Substitutions in a minibinder against a HepT-like protein

The target is a HepT-like domain-containing protein from Clostridia.

Target sequence: MTEEYIPQEIMRGKIIATKSLVKKQIRAIKEIEGEVDDIILGINSEEIEREKVKELAKKFREFQICVENAFVFIAENFDGGVPKTENIHKSLLEQMGKEIENSRPSVIDSFLAQNLDEYIDLRLDVEKDPEAFNDAARVKTMLNNYKKVSESAQEQLLNFFDELEKFHGLKNS

Starting binder sequence: MSEDEREVRAALATSRHILRKFEEKVAAGDDTPTEYTMTPELVIQVKQLIPLLEVALPDVIAAN

Computed backbone of the complex, before any changes:
Amino acid sequence: MTEEYIPQEIMRGKIIATKSLVKKQIRAIKEIEGEVDDIILGINSEEIEREKVKELAKKFREFQICVENAFVFIAENFDGGVPKTENIHKSLLEQMGKEIENSRPSVIDSFLAQNLDEYIDLRLDVEKDPEAFNDAARVKTMLNNYKKVSESAQEQLLNFFDELEKFHGLKNS
Amino acid sequence: MSEDEREVRAALATSRHILRKFEEKVAAGDDTPTEYTMTPELVIQVKQLIPLLEVALPDVIAAN
């Protein structure tokens, strides 16, 4: 596919529209960060109370959903759709780590992909039995890295759109 | 109007124009080249893009 087959103004609009939808998810991610901070402030001991463990796990699930929603917008608009597989979550995550020839660079690096894979696993376990989930050690470990993972996801998603403009020769400021 | 809104509206107008021109050529049985290269790939892309631009436009407007 050559530049002559896709007018630049169409590609600019596509990037802006997709970025707008992704930025809504980033705003939701920032709200989740604040809610996690509030939960942490309510913890008065080194051991996390069972109810706080459940609350944090639900927030980590909400975080993963927001990131995945952003990936869906990118896949639908630059990849020809989301994967049609038994585990859509894992397949979509893998797809975001790859360049799509003539369409887009990779969205995320391998380190972020590794960390987000853990959030998919958590989400699936929480969804199996939301009221019985009580894996305090796992939640505590994820909490230690959560802010870095969340910031990395936000930064890489936004940087992707800058790289996408360069990929299509639209901006070089 | 913001630059982002202007560009989204321009992309929407151009996408609709390309699709209309293609449909007119098909209906007339006209195989001659156009000012745009009307490949099947471009037509598929604009068909998919129009609903995206329509969904995103309110959010682009609200952001400004």
């Amino acid at each position: 596919m050559t530049e002559e087959y896709i007018p630049q103004e169409i590609m600019r609009g596509k990037i802006i529209a997709t970025k707008s939808l992704v930025k809504k998810q980033i705003r939701a991610i920032k709200e989740i960060e604040g809610e996690v901070d509030d939960i942490i402030l309510g913890i008065n001991s080194e051991e996390i109370e069972r109810e706080k463990v459940k609350e944090l796990a639900k927030k980590f699930r909400e975080f993963q959903i927001c990131v995945e929603n952003a990936f869906v917008f990118i896949a639908e608009n630059f990849d020809g759709g989301v994967p049609k597989t038994e585990n859509i979550h894992k397949s979509l995550l893998e797809q975001m780590g790859k360049e799509i020839e003539n369409s887009r660079p990779s969205v995320i690096d391998s380190f972020l992909a590794q960390n987000l894979d853990e959030y998919i696993d958590l989400r699936l376990d929480v969804e199996k039995d939301p009221e019985a989930f009580n894996d305090a050690a796992r939640v505590k470990t994820m909490l230690n890295n959560y802010k870095k993972v969340s910031e990395s996801a936000q930064e890489q998603l936004l940087n992707f759109f800058d790289e996408l403009e360069k990929f299509h020769g639209l901006k070089n400021s | 109007m913001s630059e982002d809104e202007r560009e989204v509206r321009a992309a929407l107008a151009t996408s609709r124009h390309i699709l209309r021109k293609f449909e007119e050529k098909v209906a007339a049985g006209d195989d001659t080249p156009t000012e745009y290269t009307m490949t099947p790939e471009l037509v598929i892309q604009v068909k998919q893009l129009i609903p995206l631009l329509e969904v995103a436009l309110p959010d682009v407007i609200a952001a400004n």

Every structure and binding outcome here comes from computation, not from experiment.

1. Problem: The starting binder is the running best. How does a candidate with Ala11→Lys, Leu52→Thr and Val55→Tyr compare? Solution: The combination is predicted to be very harmful. No reliable binding arrangement emerges. In helix 1, the binder's Ala11 originally grazes target Glu9, Ile10 and Gly13; in helix 2, its Leu52 rests on target Ala17 and Leu21, and its Val55 skims Leu21. Crowding by lysine or lost hydrophobic contact could be responsible.

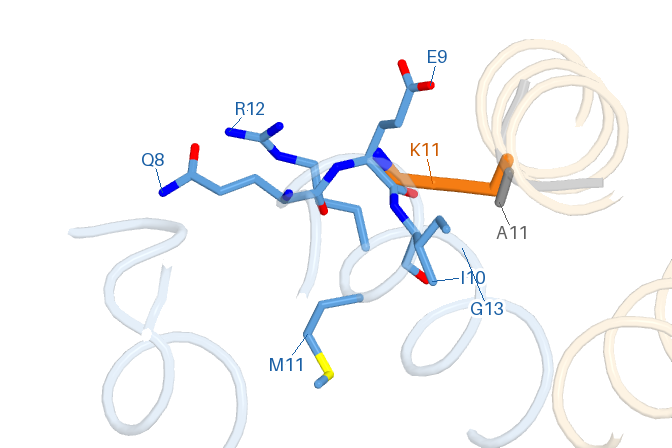
Ala11→Lys overlaid on the earlier pose near target Glu9, Ile10 and Gly13, with the old side chain gray, the new one orange and target residues blue. These views use one predicted model apiece and draw its polar contacts as dashes; the discussion ignores those that don't recur across predictions.

2. Problem: What follows from Ser15→Ile, Thr39→Tyr and Leu53→Arg in the binder? Solution: Together they are predicted to be severely harmful, leaving the binder's placement uncertain. Originally, its Ser15 brushes target Ile10, its loop residue Thr39 has no lasting partner, and its Leu53 lies against target Gly13. Arginine might fit poorly so near target Lys14, but its effect is not isolated.

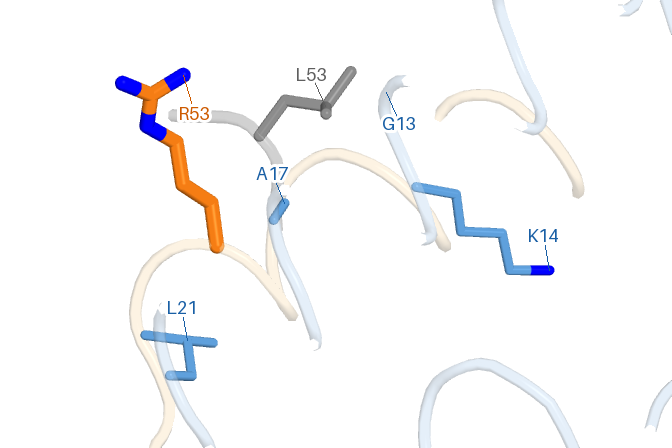
Leu53→Arg overlaid on the earlier pose near target Gly13, Lys14, Ala17 and Leu21.

3. Problem: How does the binder fare with Ala11→Phe alone? Solution: This substitution is predicted to be very harmful. Where alanine only grazed the target, the ring presses on target Glu9 and Gly13, and the binder shifts. Its Thr14 loses a hydrogen bond to target Glu9, although its Asp4 gains a salt bridge to target Lys23. The ring probably needs more room than this close approach allows.

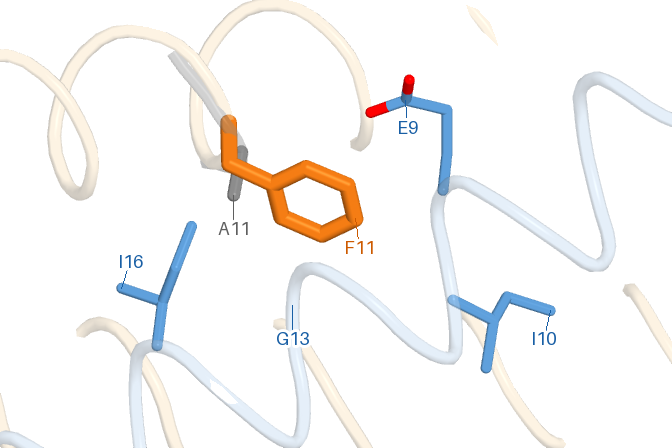
Ala11→Phe near target Glu9, Ile10, Gly13 and Ile16, with the old binder overlaid on the new pose.

4. Problem: What does the charge reversal Glu7→Lys do in the binder's helix 1? Solution: It is predicted to be harmless, but no improvement. Both side chains lie against target Arg12 and Ile16, suggesting that their hydrocarbon stems matter more than charge in this pose. Elsewhere, binder Glu41 approaches the similarly charged target Glu4.

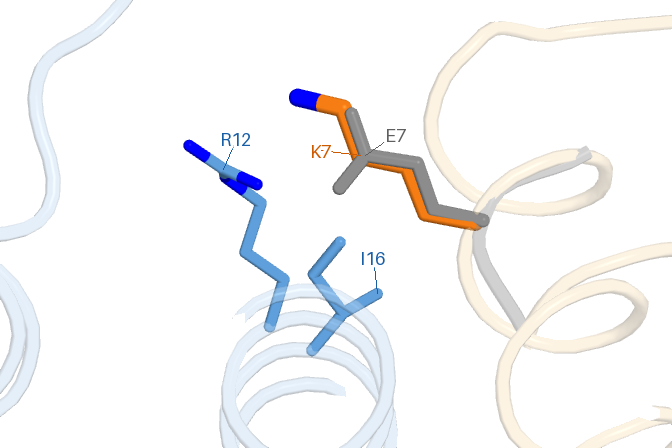
Glu7→Lys beside target Arg12 and Ile16.

5. Problem: How does a binder carrying Val8→Gln, Ala11→His and Gln45→Glu compare? Solution: The set is predicted to be highly harmful. No dependable complex is modelled. In the running best, binder Val8 makes a hydrophobic contact with target Ile16, and binder Gln45 skims target Ile6. Both become more polar, and position 11 again receives a ring, so several causes are plausible.

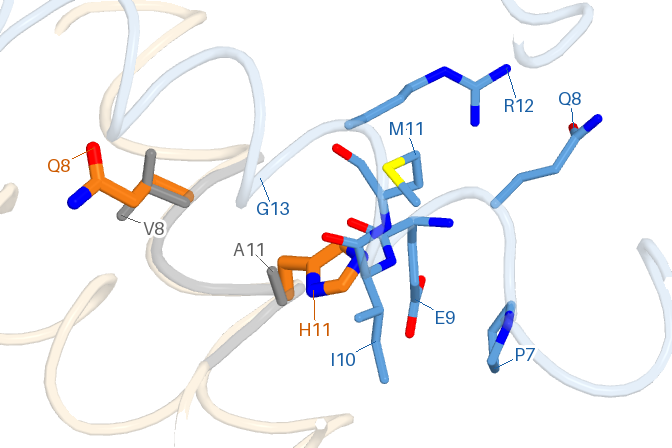
Ala11→His and Val8→Gln overlaid on the earlier pose near target Pro7 through Gly13.

6. Problem: What about Asp4→Val, Thr37→Phe and Ala56→Tyr in the binder? Solution: This candidate's changes are predicted to be very harmful, with no convincing pose. Beforehand, binder Asp4 touches target Ile16, binder Thr37 has no regular partner, and binder Ala56 sits against target Ala17. Tyrosine may overfill a space between two alanines, though the other substitutions could contribute.

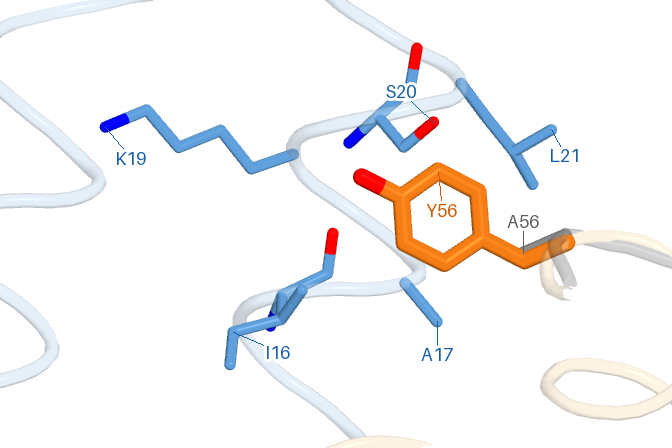
Ala56→Tyr overlaid on the earlier pose near target Ile16, Ala17, Lys19, Ser20 and Leu21.

7. Problem: Does Glu35→Pro in the binder's loop matter? Solution: The swap is predicted to be harmless, and the running best stands. Neither residue keeps a contact with the target, and the loop apparently accepts proline's restricted backbone.

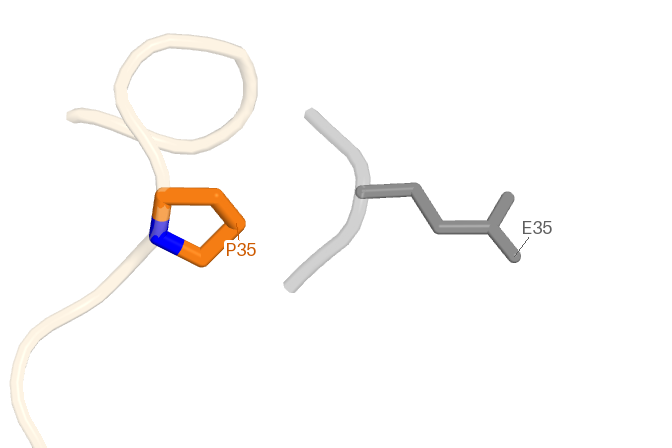
Glu35→Pro with the old binder overlaid on the new pose and no target residue near enough to draw.

8. Problem: What happens to the binder with Ala11→Leu, Thr14→Tyr and Glu41→Arg? Solution: The three are predicted to be very harmful together. The binder finds no reliable position. Its Thr14 had touched target Glu9 and Ile10 and hydrogen-bonded to Glu9, while its Glu41 had no consistent partner. Enlarging positions 11 and 14, on one face of helix 1, may hold that helix off the target.

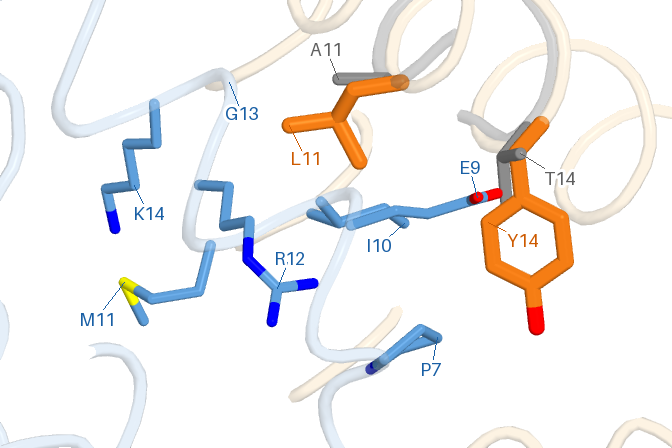
Ala11→Leu and Thr14→Tyr overlaid on the earlier pose near target Pro7 and Glu9 through Lys14.

9. Problem: How does Leu52→Tyr in the binder's helix 2 fare? Solution: This change is predicted to be harmless, without displacing the running best. Leucine touched target Ala17 and Leu21; tyrosine keeps Leu21 and reaches target Thr18 and Asn77, hydrogen-bonding to both. Binder Leu53 meanwhile leaves target Gly13, so gains and losses may cancel.

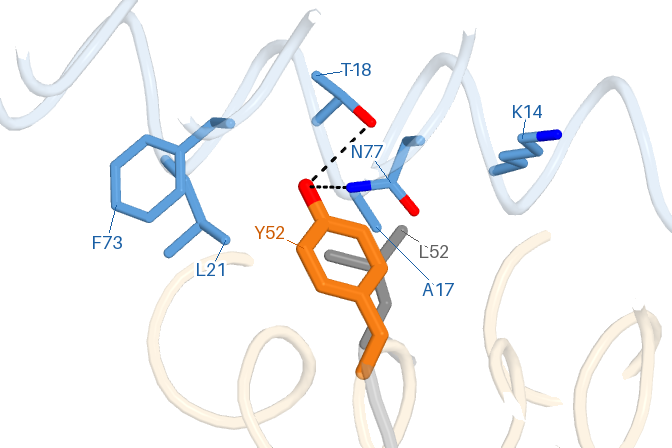
Leu52→Tyr among target Lys14, Ala17, Thr18, Leu21, Phe73 and Asn77.

10. Problem: What is the effect of Leu53→Val in the binder? Solution: The shorter side chain is predicted to be harmless, leaving the running best in place. Leucine lay on target Gly13, whereas valine only grazes target Ala17. The binder shifts, trading its Asp59 salt bridge with target Lys24 for a hydrogen bond between its Gln45 and target Lys14, perhaps an even exchange.

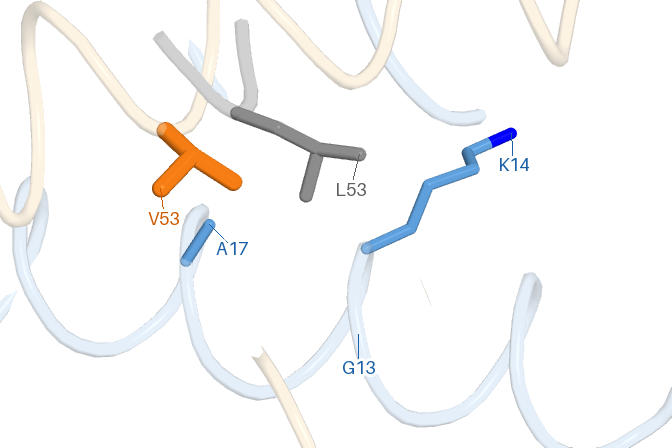
Leu53→Val near target Gly13, Lys14 and Ala17.

11. Problem: And Asp4→Glu, near the start of the binder's helix 1? Solution: It is predicted to be neutral and is not retained. The charge is unchanged, and both residues touch target Ile16, so the extra length seems to add little.

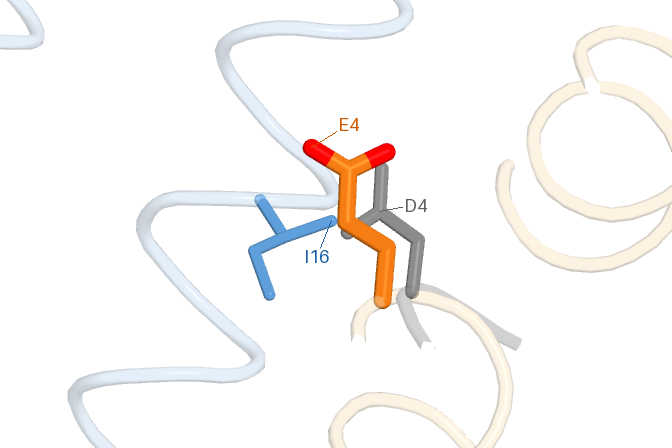
Asp4→Glu beside target Ile16.

12. Problem: How does the binder respond to Thr14→Pro? Solution: Proline here is predicted to be harmful. Threonine's contacts with target Glu9 and Ile10 disappear, hydrogen bond included, and the binder moves. Proline lacks the backbone hydrogen that helps hold a helix together, so it may also distort helix 1.

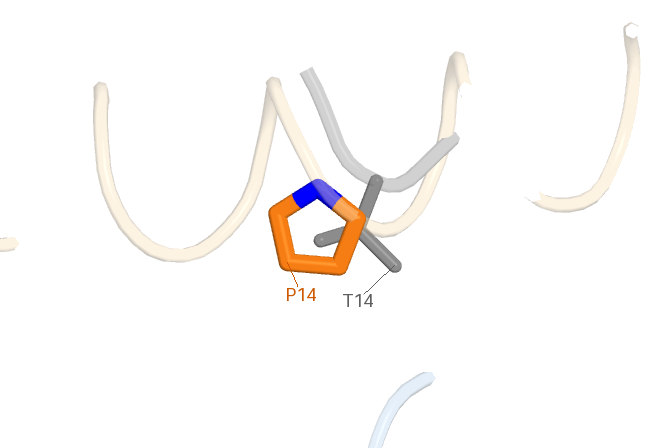
Thr14→Pro with the old binder overlaid on the new pose and no target residue near enough to draw.

13. Problem: What results from Glu7→Leu, Ala11→Val and Ala56→Lys in the binder? Solution: This trio is predicted to be severely harmful. No trustworthy pose remains. The binder's Glu7 had touched target Arg12 and Ile16, and its two alanines lay near target Gly13 and Ala17 respectively. Crowding at either alanine site would fit the earlier results, but blame cannot be assigned.

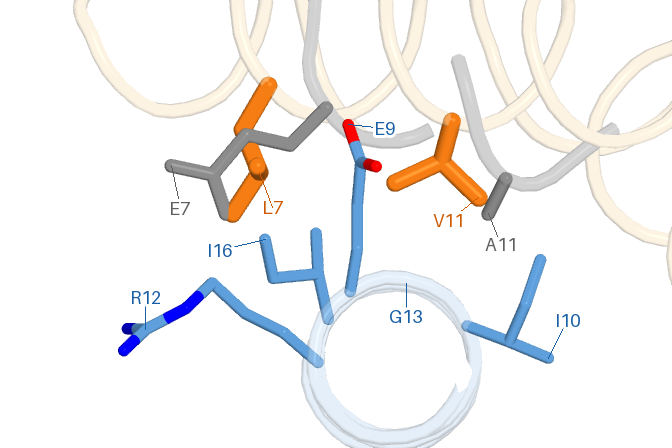
Glu7→Leu and Ala11→Val near target Glu9, Ile10, Arg12, Gly13 and Ile16.

14. Problem: How does a binder with Glu35→Pro, Gln45→Met and Pro58→Ala compare? Solution: The combination is predicted to be helpful and becomes the running best. Binder Gln45 only skimmed target Ile6, but Met45 settles on target Ile10, a suitably hydrophobic partner. Binder Pro35 brushes target Glu3, and Ala58, though it makes no lasting contact, may steady the binder's helix 2. The pose shifts: binder Asp4 leaves target Ile16 for a salt bridge with target Lys23, binder Ile18 and Leu49 reach target Ile6 and Ile10 respectively, and binder Thr14 loses its hydrogen bond. Glu35→Pro alone was neutral, but no single substitution can be credited.

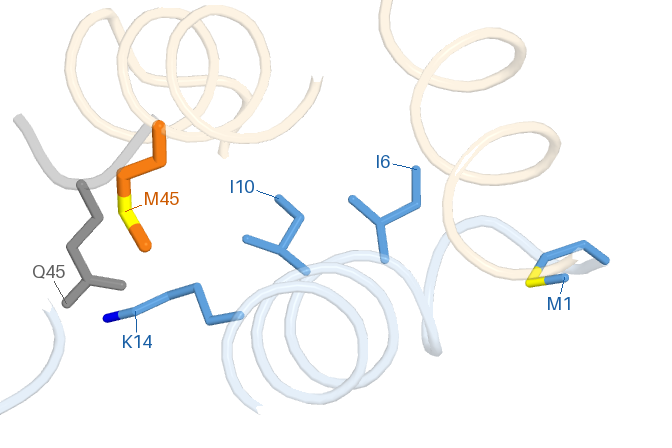
Gln45→Met near target Met1, Ile6, Ile10 and Lys14.

15. Problem: What does Phe22→Tyr in helix 1 do to this running best? Solution: The added hydroxyl is predicted to be helpful, and it is carried forward. Neither ring holds a contact with the target, although binder Leu42 now touches target Pro7. Any benefit is presumably indirect; the contacts do not establish its cause.

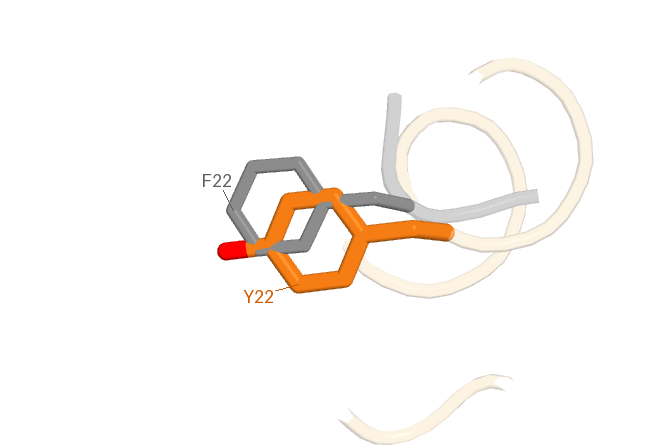
Phe22→Tyr, with no target residue near enough to draw.

16. Problem: How does Leu42→Gln in the binder's helix 2 compare? Solution: Glutamine is predicted to be helpful, so this candidate becomes the running best. Leucine touched target Pro7 and Ile10; glutamine touches target Ile6 and Ile10. Binder Glu7 also gains a salt bridge to target Lys19, and binder Ile18 meets target Glu9. Glutamine's stem may preserve packing while its polar tip faces water.

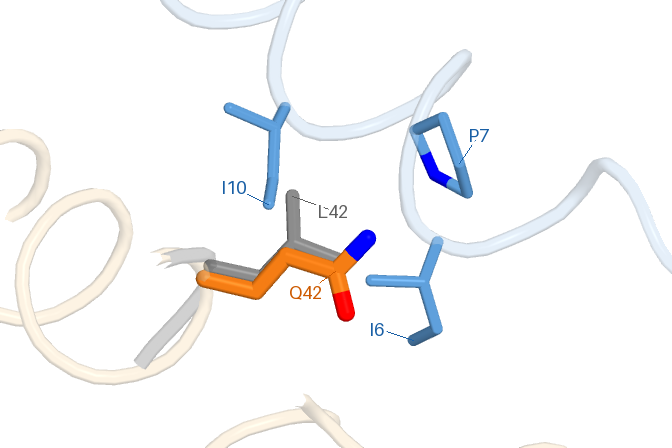
Leu42→Gln beside target Ile6, Pro7 and Ile10.

17. Problem: What does Ala56→Leu do in the binder's helix 2? Solution: The substitution is predicted to be harmful, and the running best keeps alanine. Leucine touches target Ala17, Ser20 and Leu21 but gives up the backbone hydrogen bond to Ser20. Binder Val8, Gln42 and Asp59 lose packing with target Ile16, Ile6 and Lys24 respectively. The added bulk probably disturbs the wider fit.

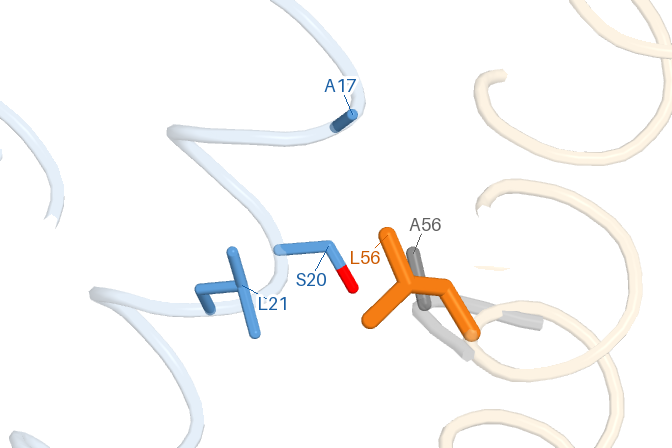
Ala56→Leu beside target Ala17, Ser20 and Leu21.

The best design overall is candidate 16, carrying Phe22→Tyr, Glu35→Pro, Leu42→Gln, Gln45→Met and Pro58→Ala. It has a confidently modelled interface and is predicted to be a large improvement on the start.

Final binder sequence: MSEDEREVRAALATSRHILRKYEEKVAAGDDTPTPYTMTPEQVIMVKQLIPLLEVALADVIAAN

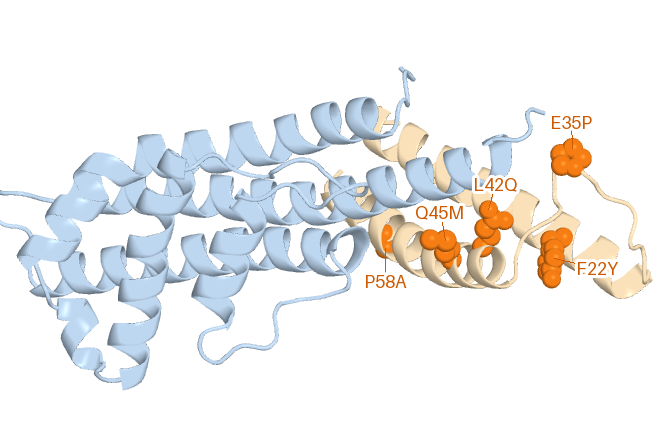
The final complex, with the target pale blue, the binder pale orange and the substituted side chains as orange spheres.

The predictions favor a binder that covers the target's Ile6 and Ile10 with uncharged, mostly hydrophobic side chains: Ile18, Met38, Gln42, Met45 and Val46. Further along, binder Val8 and Ala11 meet target Ile16, binder Leu49 covers target Gly13 and Lys14, and binder Leu53 rests on target Ala17. Acidic residues suit the target's lysines, with binder Asp4, Glu7 and Asp59 pairing with Lys23, Lys19 and Lys24 respectively, although these salt bridges are not individually shown to be necessary.

The predictions also favor alanine at binder positions 11 and 56, the latter hydrogen-bonding through its backbone to target Ser20. Every candidate that enlarges either fares worse, though only Phe11 and Leu56 are tested alone. Avoid bulk at those two positions, and avoid proline within the helix at position 14.